# Minibinder mutations at the surface of a protein-tyrosine-phosphatase

The target is a protein-tyrosine-phosphatase from Deinococcaceae.

Target sequence: MKVLTVCLGNICRSPLAEVLVRKAFQDAGIEATVDSAGTGDWHLGELPDPRARKVAADHGIALTHPARQLSAQDFSDFDHILVMDEQNLRTVKKLQPTTSKARVKMIRDFDPLGKGAVPDPYYGTDEDFQVVWTMLERAANGFAASVAEQQTVQL

Starting binder, the first reference: QLDLERVANGGNENKAPSPEQARKLVGILAALVARFPDNPKIREMYELEAKHFGYEPSDEAELAAEGRAYVEENLAKYTDEEIIEALKKALPH

This is the structural model for those sequences.
């Protein structure tokens, strides 16, 4: 199982989604490779935002890689691409080759409290980053549960 | 019709601004700080983008002078709240 989380900048939302999806799969006993990327080039090479790093560190998790841009190779390398908002979704679907079988969905399609976007916290406070963390934790756990159920049915 | 996205990236949110576009954007933000001096969100947005694009605090007055015409010609009829919401859409991260 290979999962890519995607937002615009790859400094706030998708790095948090990456580690929360990885944790959710670990907790469910599912082997997975999880990574993140950005649709845009605004922050290439930057570490994750200090506020994102802080909220992850408060939960004992390090955010480990600099921002990178989504590439055509990612559509071959990943089984699932989880985007943060509608703009990300439109961009990723336009870039997806017709030969790609990667499944592209908004990550909050798996949020038990309701579908929607993960808001961009960049112009927010530490509290906005905590809201994003909690939202992504629900969605990541919901995604892992859906994968586990699908694997059981196919057995 | 507020279209700050065209200023920031030519209508493509995934493309970082050129140096010329970045200077125009930061100039507009500096001029907005001057127009709404008591709005802390506008100052925060200016400071974040100015820092990101490598401008120093000492550049603020010159940048504001460069952005003043755009603000007066294109943004005069909008409230600070309307401008903030348009800026958030034009400057996604």
């Amino acid at each position: 199982m290979k999962v890519l989380t995607v937002c615009l900048g790859n400094i706030c939302r998708s790095p948090l989604a990456e580690v929360l999806v990885r944790k959710a799969f670990q907790d469910a006993g599912i082997e997975a490779t999880v990574d993140s990327a950005g649709t845009g080039d605004w922050h290439l090479g930057e570490l994750p935002d200090p506020r994102a790093r802080k909220v992850a560190a408060d939960h004992g998790i390090a955010l480990t890689h600099p921002a990178r841009q989504l590439s055509a190779q990612d559509f071959s390398d990943f089984d699932h691409i989880l985007v943060m908002d509608e703009q990300n979704l439109r961009t990723v679907k336009k870039l997806q080759p017709t030969t790609s079988k990667a499944r592209v969905k908004m990550i909050r399609d798996f949020d038990p409290l309701g579908k929607g976007a993960v808001p961009d916290p960049y112009y927010g406070t530490d509290e906005d980053f905590q809201v994003v963390w909690t939202m992504l934790e629900r969605a990541a756990n919901g995604f892992a549960a859906s994968v586990a159920e699908q694997q059981t049915v196919q057995l | 019709q507020l279209d700050l996205e065209r200023v920031a990236n030519g209508g493509n949110e995934n493309k970082a601004p050129s140096p010329e576009q970045a200077r125009k954007l930061v100039g507009i933000l500096a001029a907005l700080v001057a127009r709404f001096p008591d709005n802390p969100k506008i100052r925060e947005m200016y400071e974040l983008e100015a820092k990101h694009f490598g401008y120093e605090p000492s550049d603020e007055a010159e940048l504001a002078a460069e952005g003043r015409a755009y603000v007066e010609e294109n943004l005069a009829k909008y409230t600070d709240e309307e401008i903030i919401e348009a800026l958030k859409k034009a400057l996604p991260h």

All structures and outcomes here are computed predictions, not laboratory measurements.

## The binder's loops and helices

Design 1. Binder Lys15 forms a salt bridge with target Asp41, while binder His93 touches target Gly9, Trp42, His43, Asp120, Tyr122 and Tyr123. What follows from Lys15 to Trp with His93 to Gln?

Result: The design scores far below the reference and cannot be placed reliably on the target. Either mutation could be responsible.

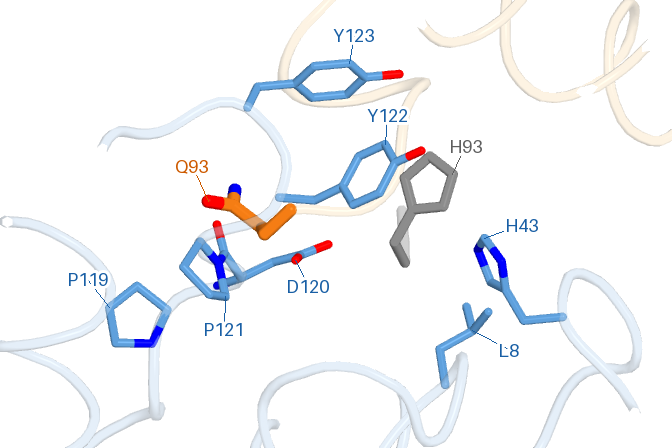
His93 to Gln, overlaid on the earlier pose, with the old side chain gray, the new one orange, and target residues including His43, Asp120 and Tyr122 blue. Here and below, any dashes link polar atoms that lie close in one sampled model; the text follows the consensus of the predictions, so the two can differ.

Design 2. Loop residue Glu13 touches target Leu8 and Trp42, and Glu44 in helix 2 grazes target Tyr123 and Gly124. How do Glu13 to Pro and Glu44 to Arg fare?

Result: This design scores above the reference and replaces it. Pro13 keeps a backbone hydrogen bond to target Trp42 and meets Gln87. Arg44 lies against target Tyr123 and bonds to Gly124's backbone, while binder Lys41 loses its bond to Tyr123. A stiffer loop or arginine's reach may help.

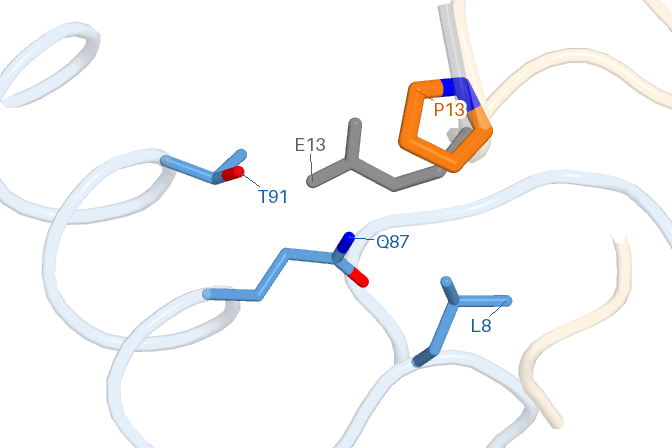
Glu13 to Pro beside target Leu8, Gln87 and Thr91.

Design 3. Ala69, in binder helix 3, has no lasting target contact. Does Ala69 to Glu matter?

Result: It scores about level with the reference and is not kept. Glutamate finds no partner either.

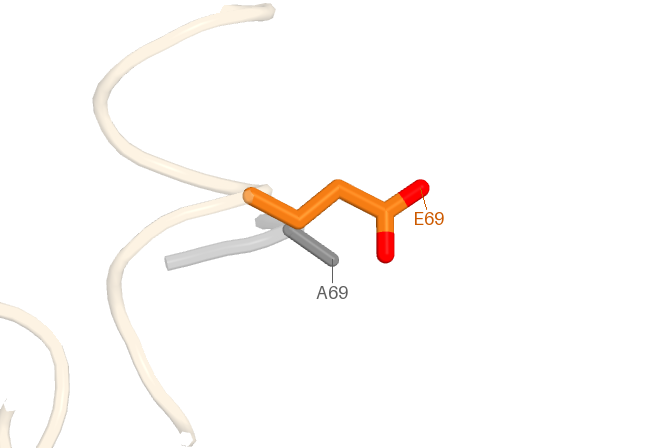
Ala69 to Glu, with no target residue near enough to draw.

Design 4. Loop residue Asn9 only brushes target Trp42. What does Asn9 to Asp do?

Result: Scoring above the reference, it becomes the new one. Asp9 has no persistent target contact, so contacts do not explain the gain.

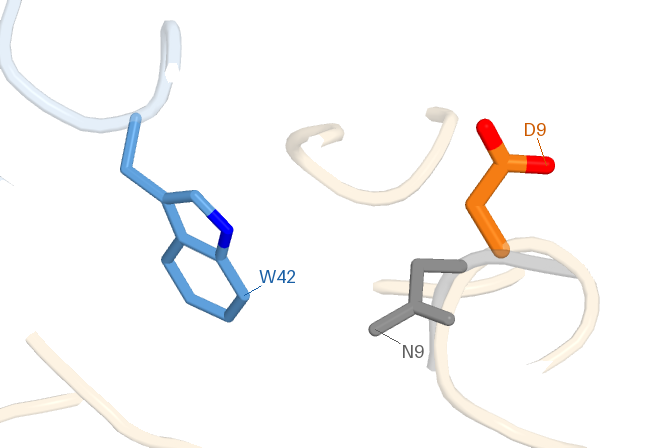
Asn9 to Asp near target Trp42.

## Around target Asp41 and Trp42

Design 5. In helix 2, Leu48 rests on target Tyr122 and Tyr123, and Phe53 on target Trp42. What about Leu48 to Ile with Phe53 to Asp?

Result: The pair scores about the same as the reference, which stays. Ile48 still meets the tyrosines. Asp53 and binder His52 lose target Trp42, while Arg44 gains target Thr125. Phe53's ring seems dispensable in this combination.

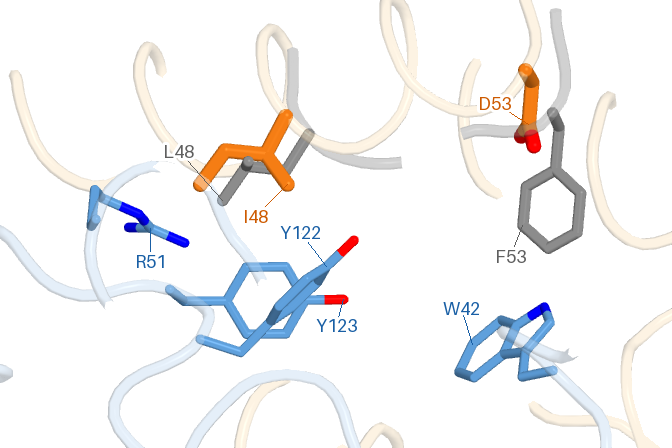
Leu48 to Ile and Phe53 to Asp with target Trp42, Arg51, Tyr122 and Tyr123.

Design 6. Loop residue Ala16 nestles against target Asp41 and Trp42, the ring that binder Phe53 also touches. How does Ala16 to Val with Phe53 to Glu compare?

Result: It scores below the reference. Val16 keeps alanine's contacts, but Glu53 disengages, Pro13 leaves target Gln87, and binder Asn14 loses its bond to target Thr91. Valine's bulk may shift the loop, though its effect is not isolated.

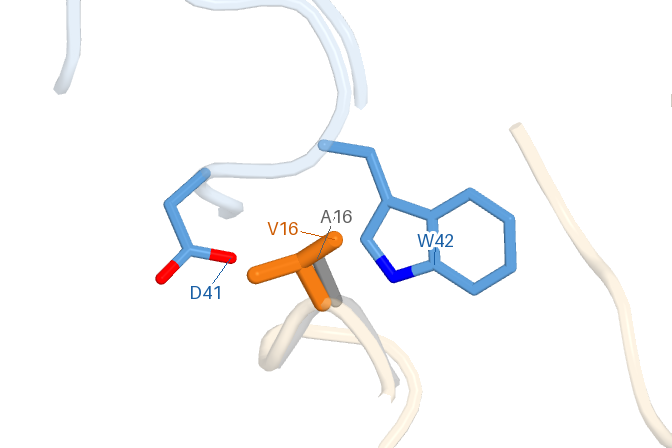
Ala16 to Val against target Asp41 and Trp42.

Design 7. Loop residue Asn14 hydrogen-bonds to target Thr39 and Thr91 and pairs backbones with Asp41. What happens with Asn14 to Phe?

Result: The design scores below the reference. Phe14 keeps the backbone pairing and touches target Leu8, Thr39, Gln87 and Thr91, but cannot bond to the threonine hydroxyls. Binder Pro13 and Ala16 also lose contacts, suggesting that a small polar side chain fits better.

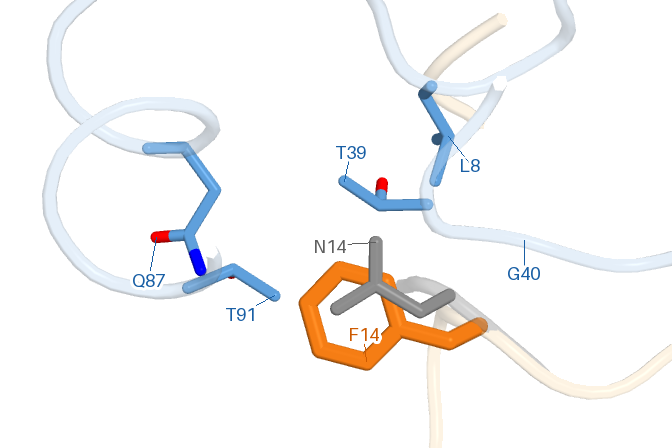
Asn14 to Phe among target Leu8, Thr39, Gln87 and Thr91.

Design 8. In the current reference, Pro13 meets target Trp42 and Gln87, while Arg44 only skims target Tyr123 and Gly124. What comes of the reversals Pro13 to Glu and Arg44 to Glu?

Result: Together they score far below the reference. Glu13 keeps proline's contacts, binder Lys41 regains target Tyr123, and binder His52 no longer rests on Trp42. Glu44 grazes target Arg51, Tyr123 and Gly124. These modest shifts hardly explain so large a drop.

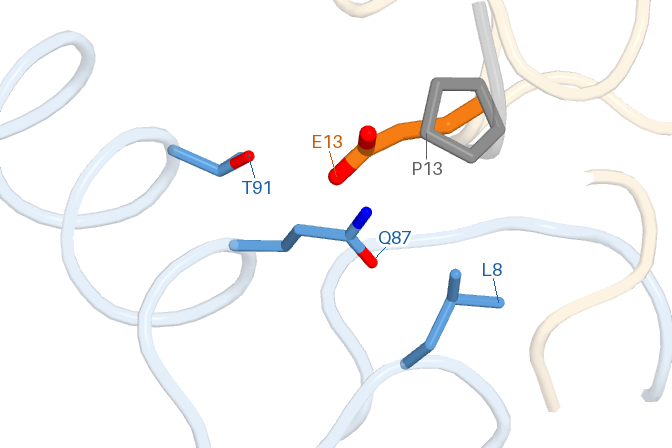
Pro13 to Glu beside target Leu8, Gln87 and Thr91.

Design 9. Binder Asn14 links target Thr39 and Thr91, and Ala16 sits against target Asp41 and Trp42. How do Asn14 to Phe and Ala16 to Gly fare?

Result: They score far below the reference. Phe14 now touches target Gln69, Thr91 and Leu95, and both new residues keep backbone bonds to Asp41, but Gly16 loses alanine's packing. The drop exceeds that for Phe14 alone, plausibly because glycine removes a methyl group and loosens the loop.

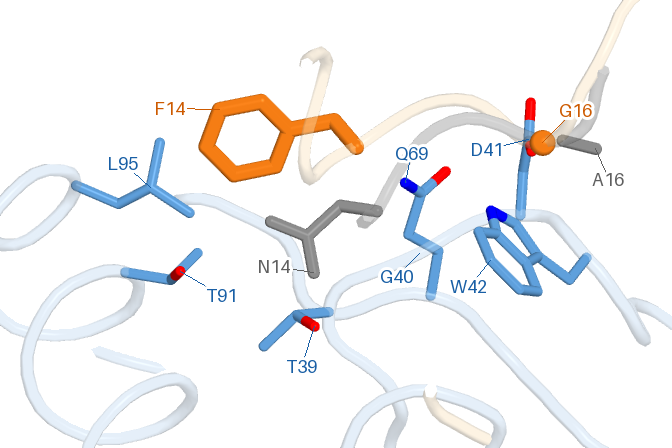
Asn14 to Phe and Ala16 to Gly with target Asp41, Trp42, Gln69, Thr91 and Leu95.

## Around target Tyr122 and Tyr123

Design 10. Arg44 lightly touches target Tyr123 and Gly124, and Leu91, in the binder's tail, lies against target Trp42 and Tyr123. What about Arg44 to Asn with Leu91 to Gln?

Result: This design scores far below the reference. Asn44 bonds to the backbone of target Tyr123 and Gly124, but Gln91 leaves the aromatic rings, and His93 loses its bond to target Asp120. Removing a hydrophobic anchor may unsettle the tail.

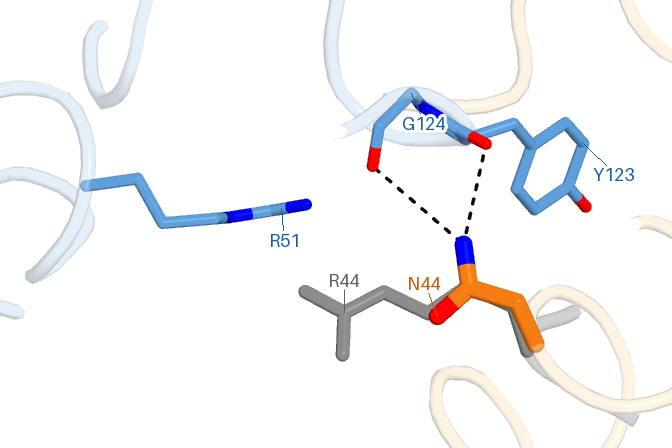
Arg44 to Asn near target Arg51, Tyr123 and Gly124.

Design 11. Met45 and Glu49 in helix 2 touch target Tyr123, Glu49 with a hydrogen bond. What do Met45 to Val and Glu49 to Trp do?

Result: They score far below the reference. Both still meet target Tyr123, and Trp49 adds Trp42 and Tyr122. Binder His52 and His93 lose their packing against Trp42, so the large indole may be displacing its neighbors.

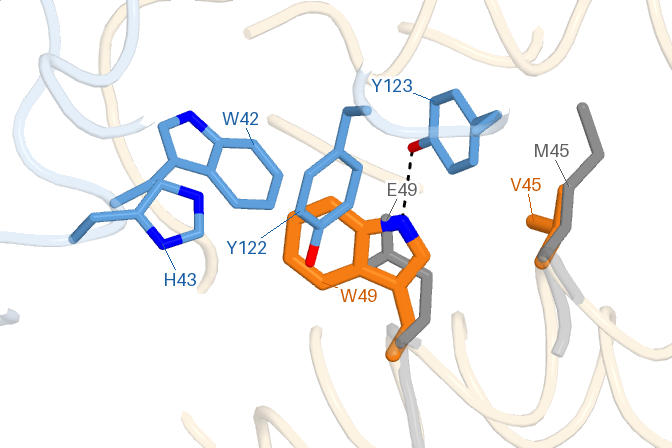
Glu49 to Trp and Met45 to Val with target Trp42, His43, Tyr122 and Tyr123.

Design 12. Glu47, also in helix 2, makes no regular target contact, whereas Glu49 bonds to target Tyr123. How does Glu47 to Asp with Glu49 to Leu compare?

Result: It scores above the reference, and both mutations carry forward. Leu49 lies against target Tyr123 without the hydrogen bond, and Asp47 stays out of contact. A medium-sized nonpolar side chain probably suits this aromatic surface, though Asp47 could contribute.

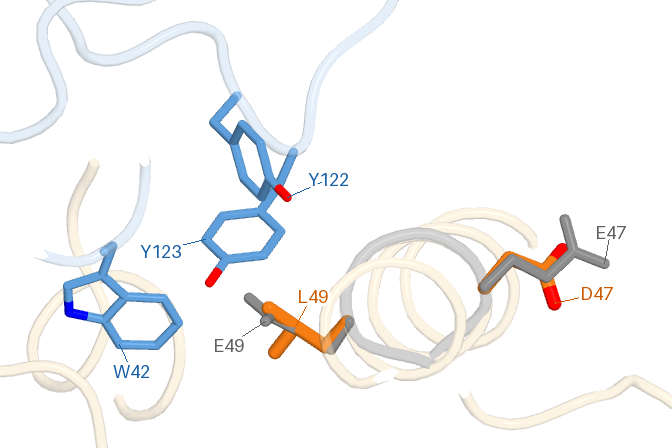
Glu49 to Leu and Glu47 to Asp with target Trp42, Tyr122 and Tyr123.

## The target's threonines and aromatic patch

Design 13. Asn14 bonds to target Thr39 and Thr91, and Arg44 now bonds to the backbone of target Tyr123 and Gly124. What follows from Asn14 to Asp with Arg44 to Ala?

Result: The pair scores below the reference. Asp14 keeps the threonine bonds, Ala44 loses touch with the target, and binder Lys88 reaches Tyr123. The cost may come from the new charge or the missing arginine.

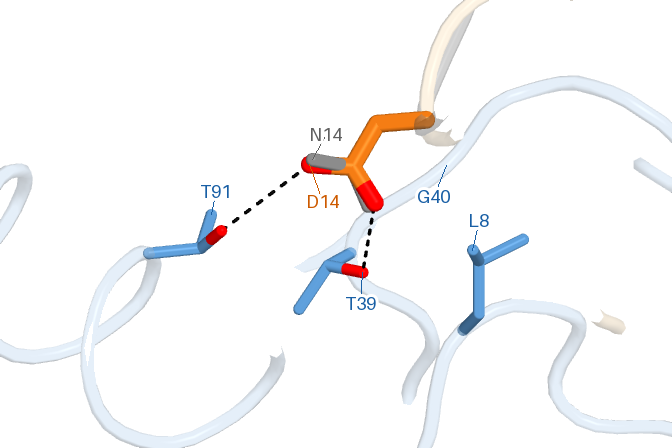
Asn14 to Asp among target Leu8, Thr39, Gly40 and Thr91.

Design 14. Asn14 holds those same threonines, while terminal His93 sits among the target's aromatic rings and bonds to its Gly9, His43, Asp120 and Tyr123. What about Asn14 to Arg with His93 to Asn?

Result: The design scores far below the reference. Arg14 touches the threonines without hydrogen bonds, and Asn93 loses target Gly9 and Trp42. Either site may fit less well.

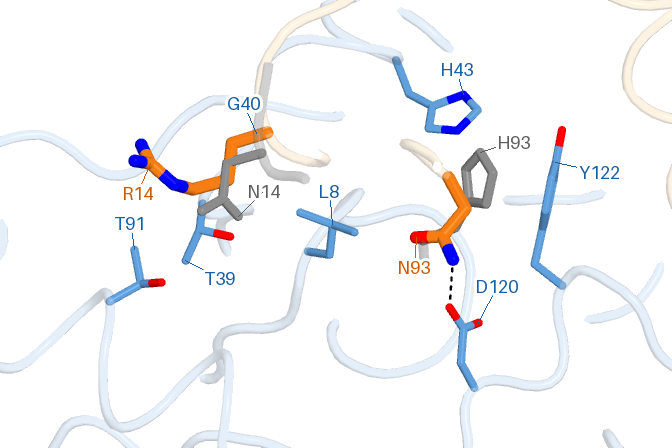
His93 to Asn and Asn14 to Arg with target Thr39, His43, Thr91, Asp120 and Tyr122.

Design 15. With binder Asn14 bridging target Thr39 and Thr91, what does Asn14 to Asp do alone?

Result: It scores far below the reference. Asp14 bonds to target Thr39 but loses Thr91, suggesting that a neutral amide, able to donate hydrogen bonds, suits this site better. Contacts do not clearly explain the milder drop in Design 13, which cautions against calling Arg44 essential.

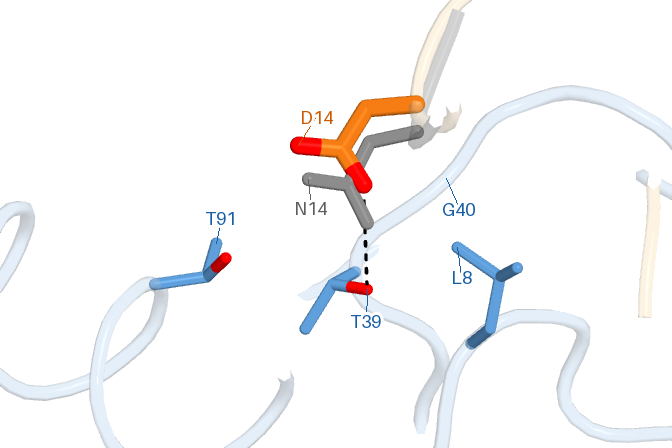
Asn14 to Asp beside target Leu8, Thr39, Gly40 and Thr91.

Design 16. In helix 2, Leu48 covers target Tyr122 and Tyr123, and Leu49 also meets Tyr123. How do Leu48 to Arg and Leu49 to Glu fare?

Result: Together they score far below the reference. Glu49 restores a hydrogen bond to target Tyr123. Arg48 still touches the tyrosines but approaches target Arg51. Charge repulsion and reduced hydrophobicity are both plausible causes.

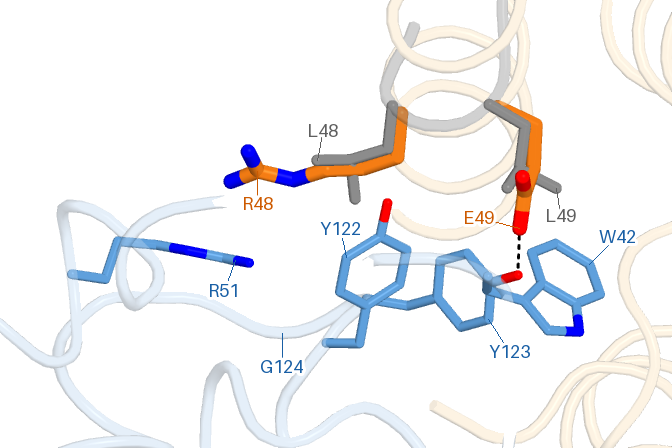
Leu48 to Arg and Leu49 to Glu with target Arg51, Tyr122 and Tyr123.

Design 17. Binder Ala16 bonds through its backbone to target Asp41 and, like Phe53, touches target Trp42. What happens with Ala16 to Pro and Phe53 to Asn?

Result: The design scores far below the reference, with no dependable placement on the target. Proline lacks a backbone NH and may break the Asp41 bond, although Asn53 could share the blame.

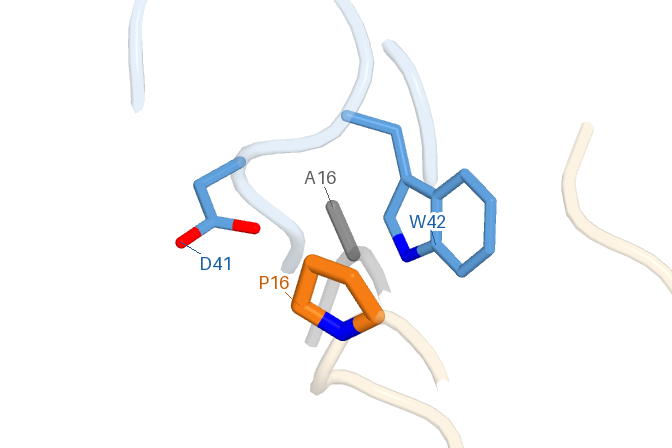
Ala16 to Pro near target Asp41 and Trp42.

## The whole interface

Design 12 is the best overall, scoring far above the start with a confidently predicted interface. It carries Asn9 to Asp, Glu13 to Pro, Glu44 to Arg, Glu47 to Asp and Glu49 to Leu.

Final binder: QLDLERVADGGNPNKAPSPEQARKLVGILAALVARFPDNPKIRRMYDLLAKHFGYEPSDEAELAAEGRAYVEENLAKYTDEEIIEALKKALPH

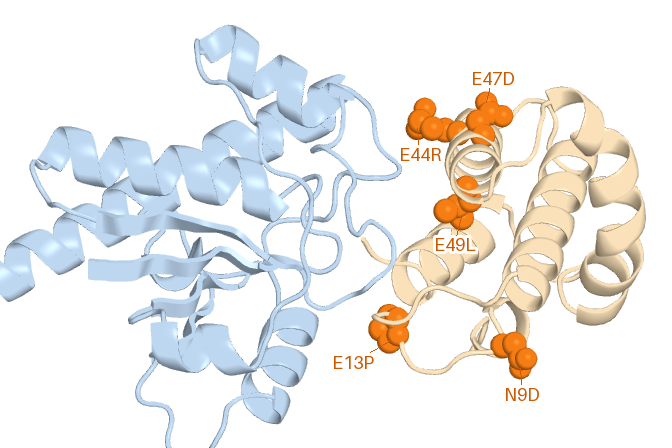
The final complex, with the target pale blue, the binder pale orange, and side chains that differ from the start as orange spheres.

In the binder's early loop, the predictions favor neutral Asn14 between target Thr39 and Thr91, and small Ala16 against target Asp41 and Trp42. They also favor Asp9, for unclear reasons, and Pro13 with helix 2's Arg44 as a pair.

Along helix 2, they favor medium-sized nonpolar side chains at 45, 48 and 49 over the target's tyrosines, while 53 appears more tolerant. In the tail, they favor hydrophobic Leu91 on target Trp42, and His93, whose ring both packs and hydrogen-bonds. These preferences, like that for Ala16, rest on paired mutations.

The predictions argue against bulk or charge at binder position 14 and, less directly, against glycine, valine or proline at 16, tryptophan at 49, amide side chains at 91 or 93, and positive charge beside target Arg51.